# Substitutions in a nanobody against a bacterial antitoxin

Target, a bacterial antitoxin (possibly a single domain of it): MTTISISQLKMNPSPIIALASDYPIAVENRNKVKAYIVGKQLFEKIISLLEDSLDTKEVKKADFAKGKNFETVARDLGI

Starting nanobody, numbered sequentially along the chain: QVQLQESGGGLVQAGGSLRLSCAASGSTFTFDVMGWYRQAPGKLRELVAAIASNGFALYADSVKGRFTISRDNAKNTVYLQMNSLKAEDTAVYYCNAQYEAGGREYKYWGQGTQVTVSS

Structure prediction before any mutation:
């Protein structure tokens, strides 16, 4: 875990953005984490992984909709 | 042909100190970020410390107060002063450097240097 203060962020915005490229930086205020800074490439990787996970669930849903266990799969997905 | 070369690793007693160095060759530019990662056997590689070209440094919480990162932009060299070493610091330490141009990020890695802390 890597953590910076709001004051450090105010004084060093460009360096902190550069440092966040592959690793999230936690931003804390009064010893509590309030936000994370995530670089562009890391963010796009996270979004791509989420989209792949959603696409996998849609494929499984479609396969079971053609099969015979649709009710079980829908219950597991919360549909 | 950017190449990173680490040095300064070795065997040290717990509570001791080591200083790692990493020199970059084959570049005519200043890296945006230089830093150190480490990997112990059977574990994921983790960030130890990184430093931007203006000197702003970031540390893993596990090493804050014990380790100090610094850099010399004219020499394209990054240093890691490691004090109060613990057995948990035993790992291969990798140098990393990053440069952004034209909207693309370029990353370079050293071959690693072993740090072993005996108890």
């Amino acid at each position: 875990m890597t953590t910076i203060s709001i004051s450090q962020l105010k004084m060093n915005p460009s360096p902190i953005i550069a440092l966040a490229s592959d690793y999230p930086i936690a931003v804390e205020n009064r010893n509590k984490v309030k936000a994370y800074i995530v670089g562009k490439q890391l963010f796009e990787k996270i979004i791509s992984l989420l989209e792949d996970s959603l696409d996998t669930k849609e494929v499984k849903k479609a396969d079971f909709a053609k099969g015979k266990n649709f009710e079980t799969v829908a219950r597991d997905l919360g549909i | 042909q950017v190449q990173l070369q680490e040095s300064g690793g070795g065997l040290v007693q717990a509570g001791g100190s080591l200083r790692l160095s990493c020199a970059a060759s084959g570049s005519t530019f200043t890296f945006d970020v230089m830093g150190w990662y480490r990997q112990a056997p059977g574990k994921l590689r983790e960030l130890v410390a990184a430093i931007a070209s203006n000197g702003f440094a970031l540390y893993a919480d596990s090493v804050k107060g014990r380790f100090t990162i610094s850099r010399d932009n004219a020499k394209n060299t990054v240093y890691l002063q490691m004090n109060s070493l613990k057995a948990e610091d035993t790992a291969v330490y990798y140098c990393n450097a990053q440069y952004e141009a034209g909207g693309r990020e370029y990353k370079y890695w050293g071959q690693g240097t072993q740090v072993t802390v005996s108890s």

All structures and changes in binding described here are computed predictions, not laboratory measurements.

## V33N/N54D/A101S

V33N/N54D/A101S ranks level with the starting nanobody, which remains the baseline. In CDR1, Val33 rests against target Ala18 and Leu19, whereas the polar Asn33 only grazes them. In CDR2, Asp54 gives up target Pro15, and CDR3 position 101 makes no lasting contact either way. New framework contacts with target Tyr23 may compensate.

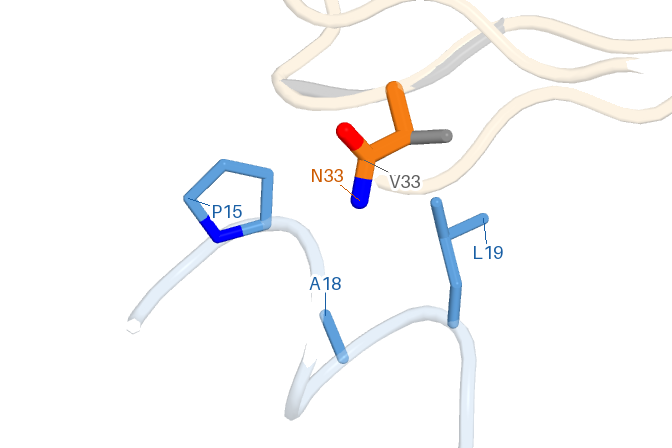
V33N near target Pro15, Ala18 and Leu19, with the old side chain gray, the new one orange and the target's residues blue. These views use one predicted model apiece and draw its polar contacts as dashes; only those that persist from model to model count as bonds in the text.

## A52L/L58S

A52L/L58S brings a large predicted loss, with no reliable placement of the binder. In the baseline's CDR2, Ala52 meets target Pro15, and Leu58 covers target Thr2, Leu19 and Ile25. Crowding at the first site or lost hydrophobic surface at the second could be responsible.

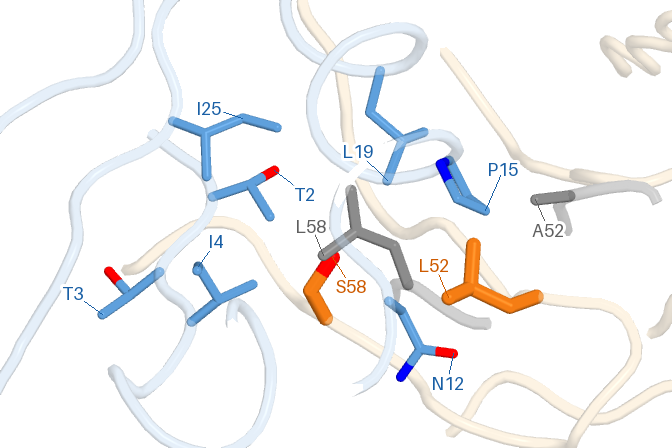
A52L and L58S with target residues including Thr2, Pro15, Leu19 and Ile25.

## A52P/L58K

A52P/L58K also ranks far worse, and its binding mode is uncertain. Proline may distort CDR2, while lysine would bring a charge against the target's nonpolar Leu19 and Ile25.

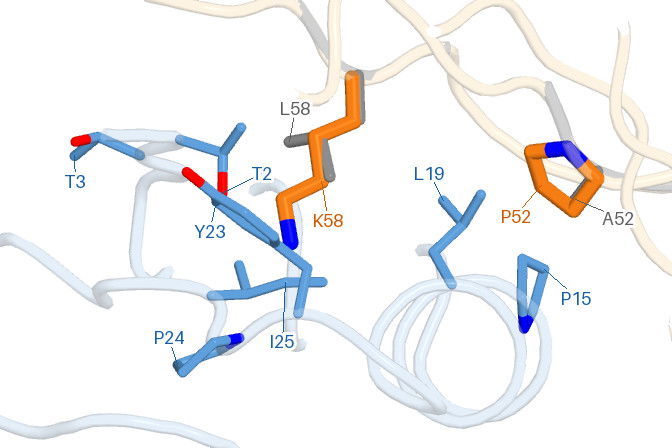
A52P and L58K overlaid on the earlier pose, near target Pro15, Leu19 and Ile25.

## V33Q/L58N

V33Q/L58N is expected to hurt badly. No convincing complex emerges, plausibly because both hydrophobic side chains, which lay against target Leu19, become polar amides.

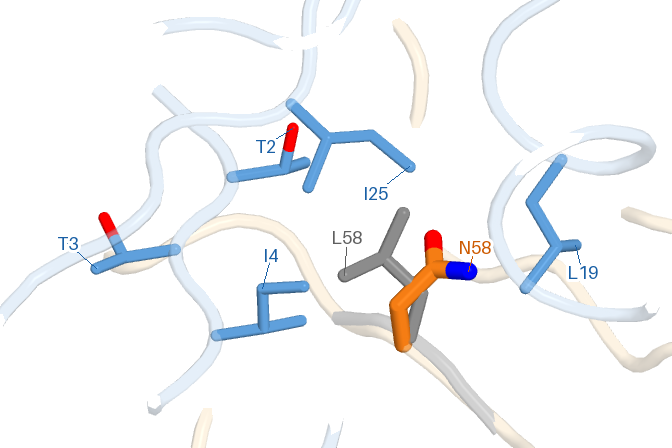
L58N overlaid on the earlier pose, near target Thr2, Leu19 and Ile25.

## I51Y/K107Y

With I51Y/K107Y the ranking hardly moves, and the baseline stays. Ile51 in CDR2 was marginal to the interface, and neither tyrosine engages the target steadily. The salt bridge from CDR3 Lys107 to target Asp22 disappears, perhaps offset by new hydrogen bonds to target Asn12 and Tyr23.

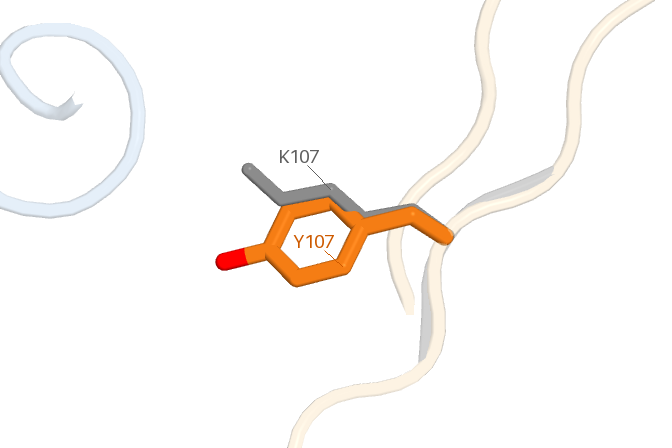
K107Y, with no target residue close enough to draw.

## V33F/A52R

V33F/A52R ranks much worse and cannot be placed with confidence. Both substitutions add bulk where small side chains met target Pro15, Ala18 and Leu19, so crowding is a likely cause.

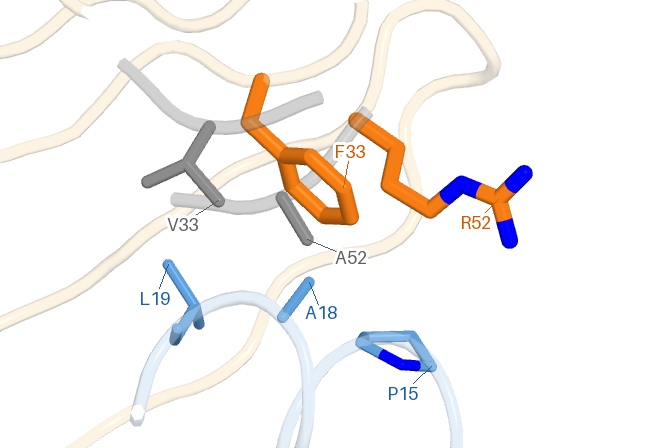
V33F and A52R beside target Pro15, Ala18 and Leu19.

## A50F/Q98E/K107R

A large predicted loss follows A50F/Q98E/K107R, leaving no dependable structure to inspect. Phenylalanine may not fit where CDR2 Ala50 skimmed target Leu19. In CDR3, Gln98 hydrogen-bonded to target Ser21, and a glutamate could be repelled by the adjacent Asp22. Arg107 preserves the binder's positive charge there, but the effects cannot be separated.

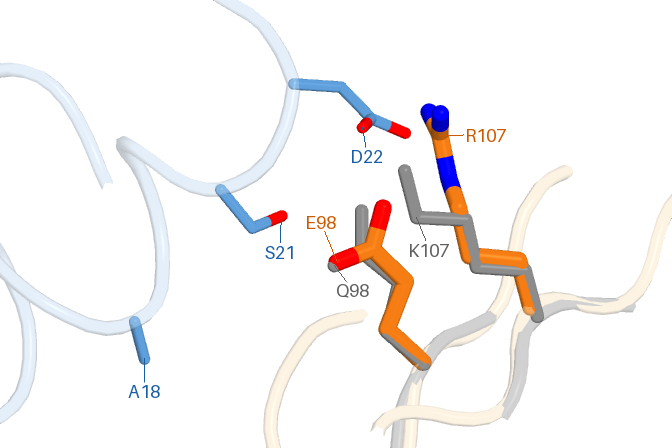
Q98E and K107R overlaid on the earlier pose, near target Ala18, Ser21 and Asp22.

## V33I/F56M

V33I/F56M is predicted to be neutral and is not kept. Phe56 in CDR2 spans target Gln8, Asn12, Pro15, Ile16 and Leu19, of which methionine retains only Asn12 and Pro15. The binder's Ile33 still meets target Leu19, and added contacts with target Thr3 and Ile4 may make up the difference.

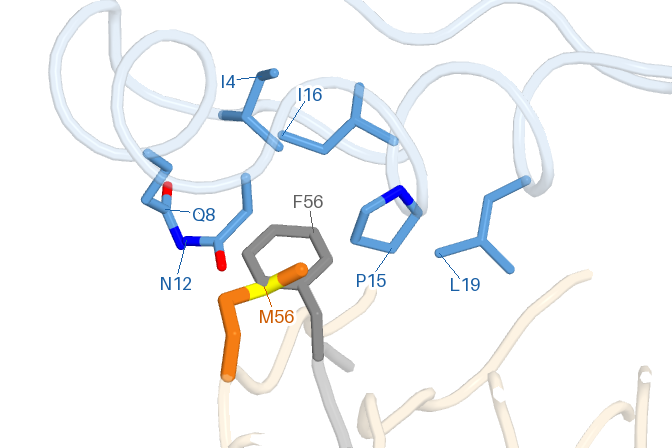
F56M with target residues including Asn12, Pro15, Ile16 and Leu19.

## A50V/A52Y/F56Y

A50V/A52Y/F56Y ranks far worse, with no trustworthy binding mode. All three CDR2 side chains grow, and together they may overfill the space against the target's Pro15 to Leu19 helix.

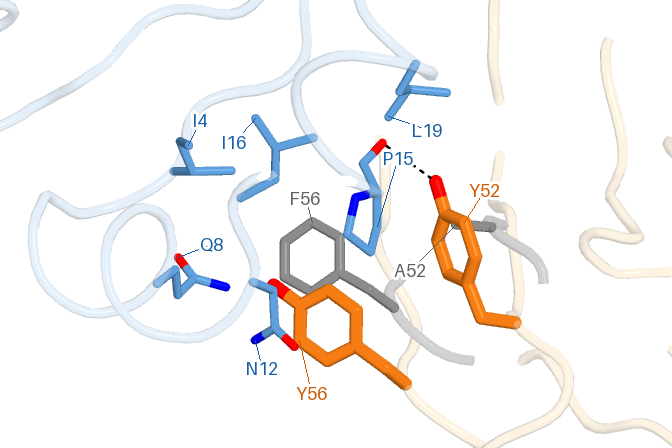
A52Y and F56Y near target Asn12, Pro15, Ile16 and Leu19.

## A52S/Y59D

A52S/Y59D makes little predicted difference, so the baseline stands. Ser52 keeps alanine's contact with target Pro15, suggesting that small size matters more here than polarity. CDR2 position 59 only brushes the target's N-terminus as either residue.

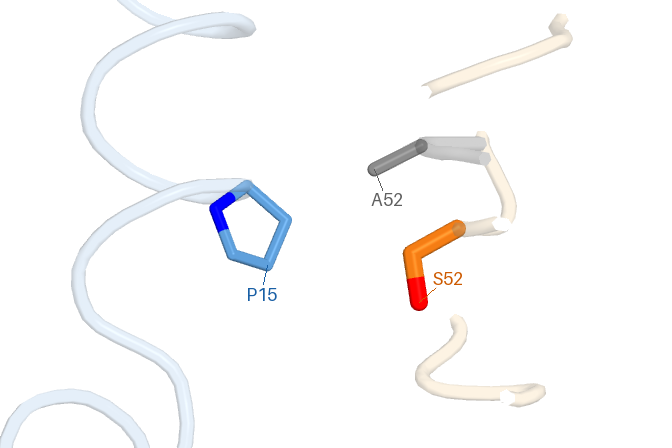
A52S against target Pro15.

## L58F/Y59W/K107T

L58F/Y59W/K107T gives a large predicted loss and no credible complex. Thr107 cannot form a salt bridge with target Asp22, though losing that was tolerated earlier. Suspicion therefore falls on the larger CDR2 aromatics, especially Phe58, which may fit poorly against target Leu19 and Ile25.

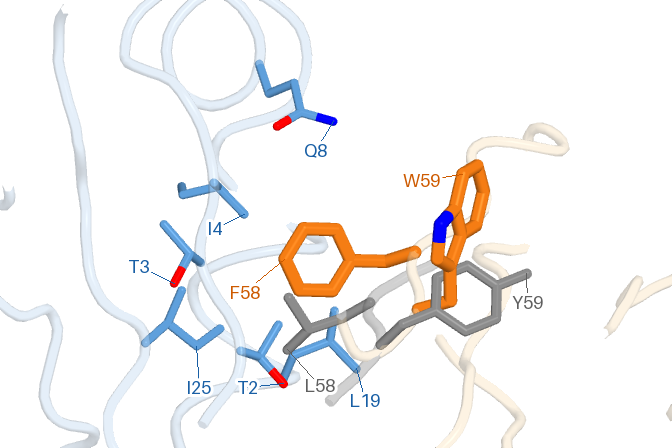
L58F and Y59W near target Thr2, Ile4, Leu19 and Ile25.

## V33I/F56Y

V33I/F56Y ranks about even and is not carried forward. Ile33 holds target Leu19, and the Tyr56 ring lies against target Asn12, Pro15 and Ile16. Both conserve the original chemistry, which hints that the earlier A50V/A52Y/F56Y loss came from replacing the alanines.

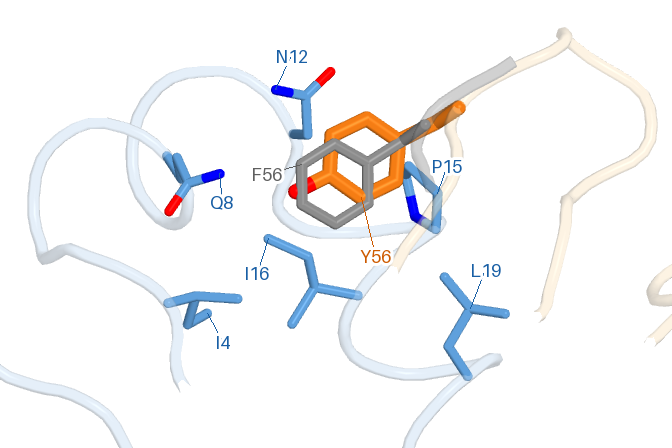
F56Y beside target Asn12, Pro15, Ile16 and Leu19.

## N54Y/Q98S

N54Y/Q98S ranks better and becomes the baseline. In CDR2, Tyr54 trades contact with target Pro15 for packing and a hydrogen bond with target Asn12. The shorter Ser98 loses glutamine's bond to target Ser21. Tyrosine's longer reach could explain the gain, but neither substitution is tested alone.

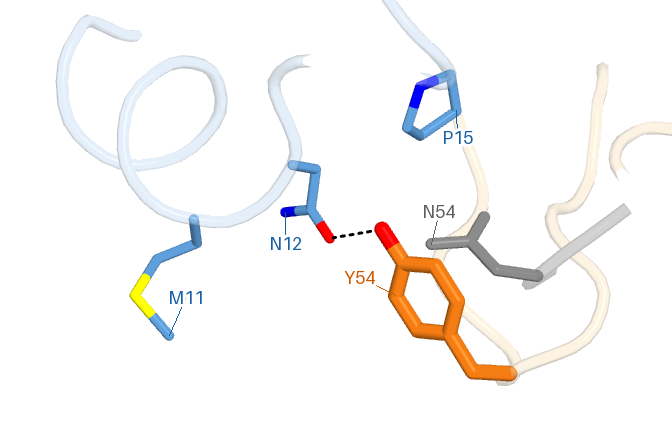
N54Y beside target Met11, Asn12 and Pro15.

## Y54D/Y99R/E105H

Y54D/Y99R/E105H yields a predicted gain, and all three substitutions are kept. The binder shifts, with Asp54 leaving target Asn12 for Pro15. In CDR3, Arg99 finds no stable partner, but His105 replaces a barely engaged glutamate, lies against target Ser21 and Gln41, and hydrogen-bonds to Asp22. Removing a negative charge near that aspartate plausibly helps.

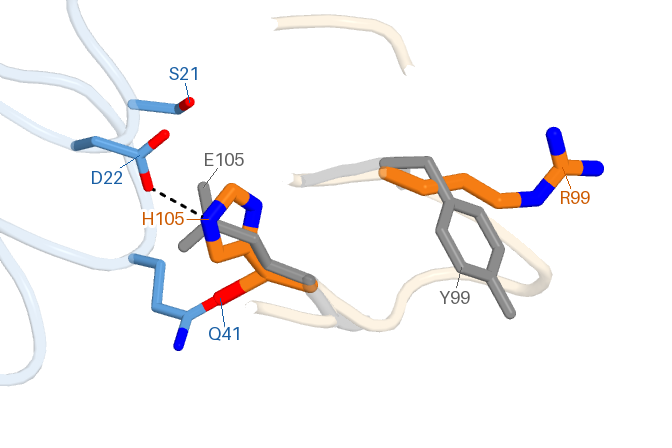
E105H and Y99R in the new pose, with target Ser21, Asp22 and Gln41.

## F56W/N96Y/S98Y

Against the new baseline, F56W/N96Y/S98Y ranks far worse. Ser98 by now hydrogen-bonds to target Asp22, and Tyr98 exchanges that bond for contact with target Ala18. Nearby in CDR3, Tyr96 stays peripheral, while Trp56 loses target Gln8 and Leu19. The binder moves, possibly displaced by the added bulk.

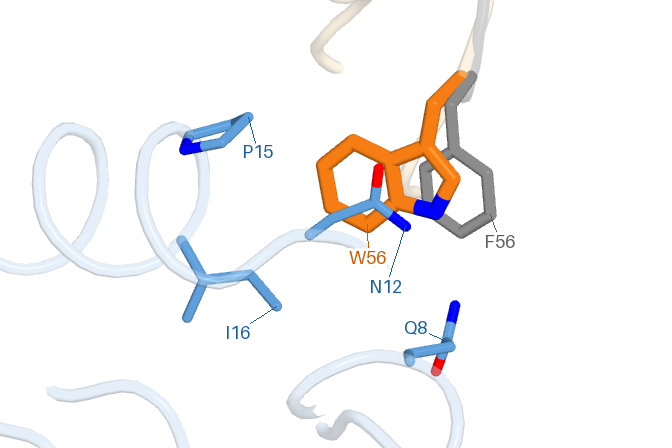
F56W in the new pose, near target Gln8, Asn12, Pro15 and Ile16.

## V33N/S98Q

V33N/S98Q is expected to hurt considerably. Gln98 drops serine's bond to target Asp22, the pose changes, and Asn33 meets target Pro15 instead of Ala18 and Leu19. Glutamine was accommodated at the start, so any penalty from it presumably depends on the altered interface.

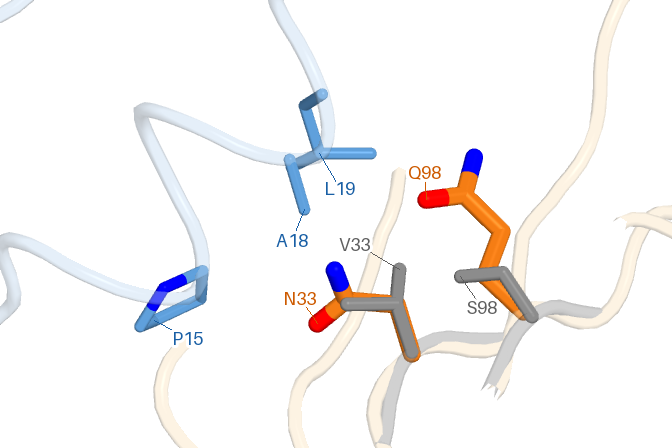
V33N and S98Q in the new pose, near target Pro15, Ala18 and Leu19.

## V33N/K107R

V33N/K107R ranks better and is adopted. Asn33 keeps contact with target Leu19 and hydrogen-bonds to Asp22 and the Ala18 backbone, which valine's side chain cannot do. Arg107 retains the salt bridge to target Asp22 and adds packing and a bond to its backbone. Both substitutions appeared in much poorer designs, so their value probably depends on neighbours such as the binder's Ser98.

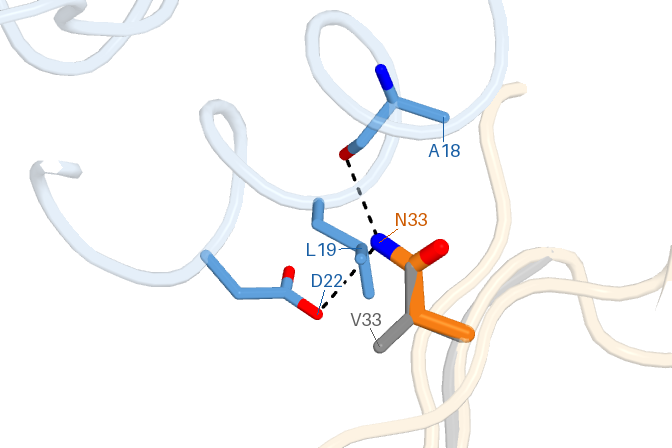
V33N in the new pose, beside target Ala18, Leu19 and Asp22.

## What this target wants from a binder

The best design carries V33N/N54D/Q98S/Y99R/E105H/K107R and ranks far better than the start, with a confidently predicted interface.

Final sequence: QVQLQESGGGLVQAGGSLRLSCAASGSTFTFDNMGWYRQAPGKLRELVAAIASDGFALYADSVKGRFTISRDNAKNTVYLQMNSLKAEDTAVYYCNASREAGGRHYRYWGQGTQVTVSS

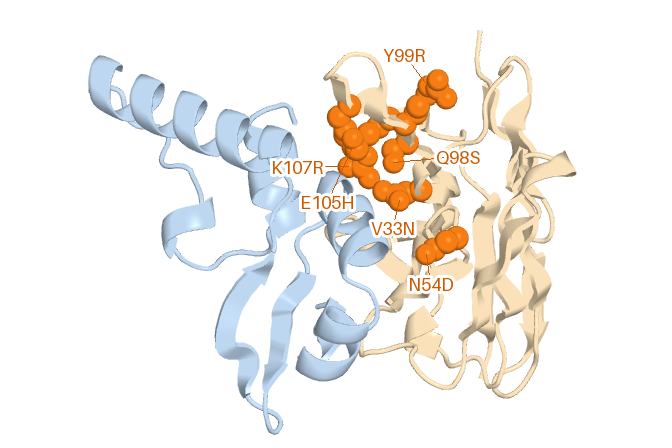
The final complex, with the target pale blue, the binder pale orange and side chains that differ from the start as orange spheres.

The predictions favor a close, largely hydrophobic fit around target Pro15, Ile16, Leu19 and Ile25. On the binder, that means a small residue at 52, leucine at 58, and phenylalanine at 56, where tyrosine or methionine is also tolerated. The framework contributes too: Tyr37 and Leu47 meet target Tyr23, while Asp61 and Lys64 hydrogen-bond to the target's N-terminal segment.

They also favor surrounding target Asp22 with hydrogen-bond donors and a positive charge, supplied by the binder's Asn33, Ser98, His105 and Arg107. These seem to work as a group, since Asn33 reaches the aspartate only in the last design.

The predictions argue against enlarging the binder's Ala50 or Ala52, replacing Leu58, or putting a larger side chain at 98 once serine engages the aspartate. Each of these cautions is inferred from substitutions made in combination.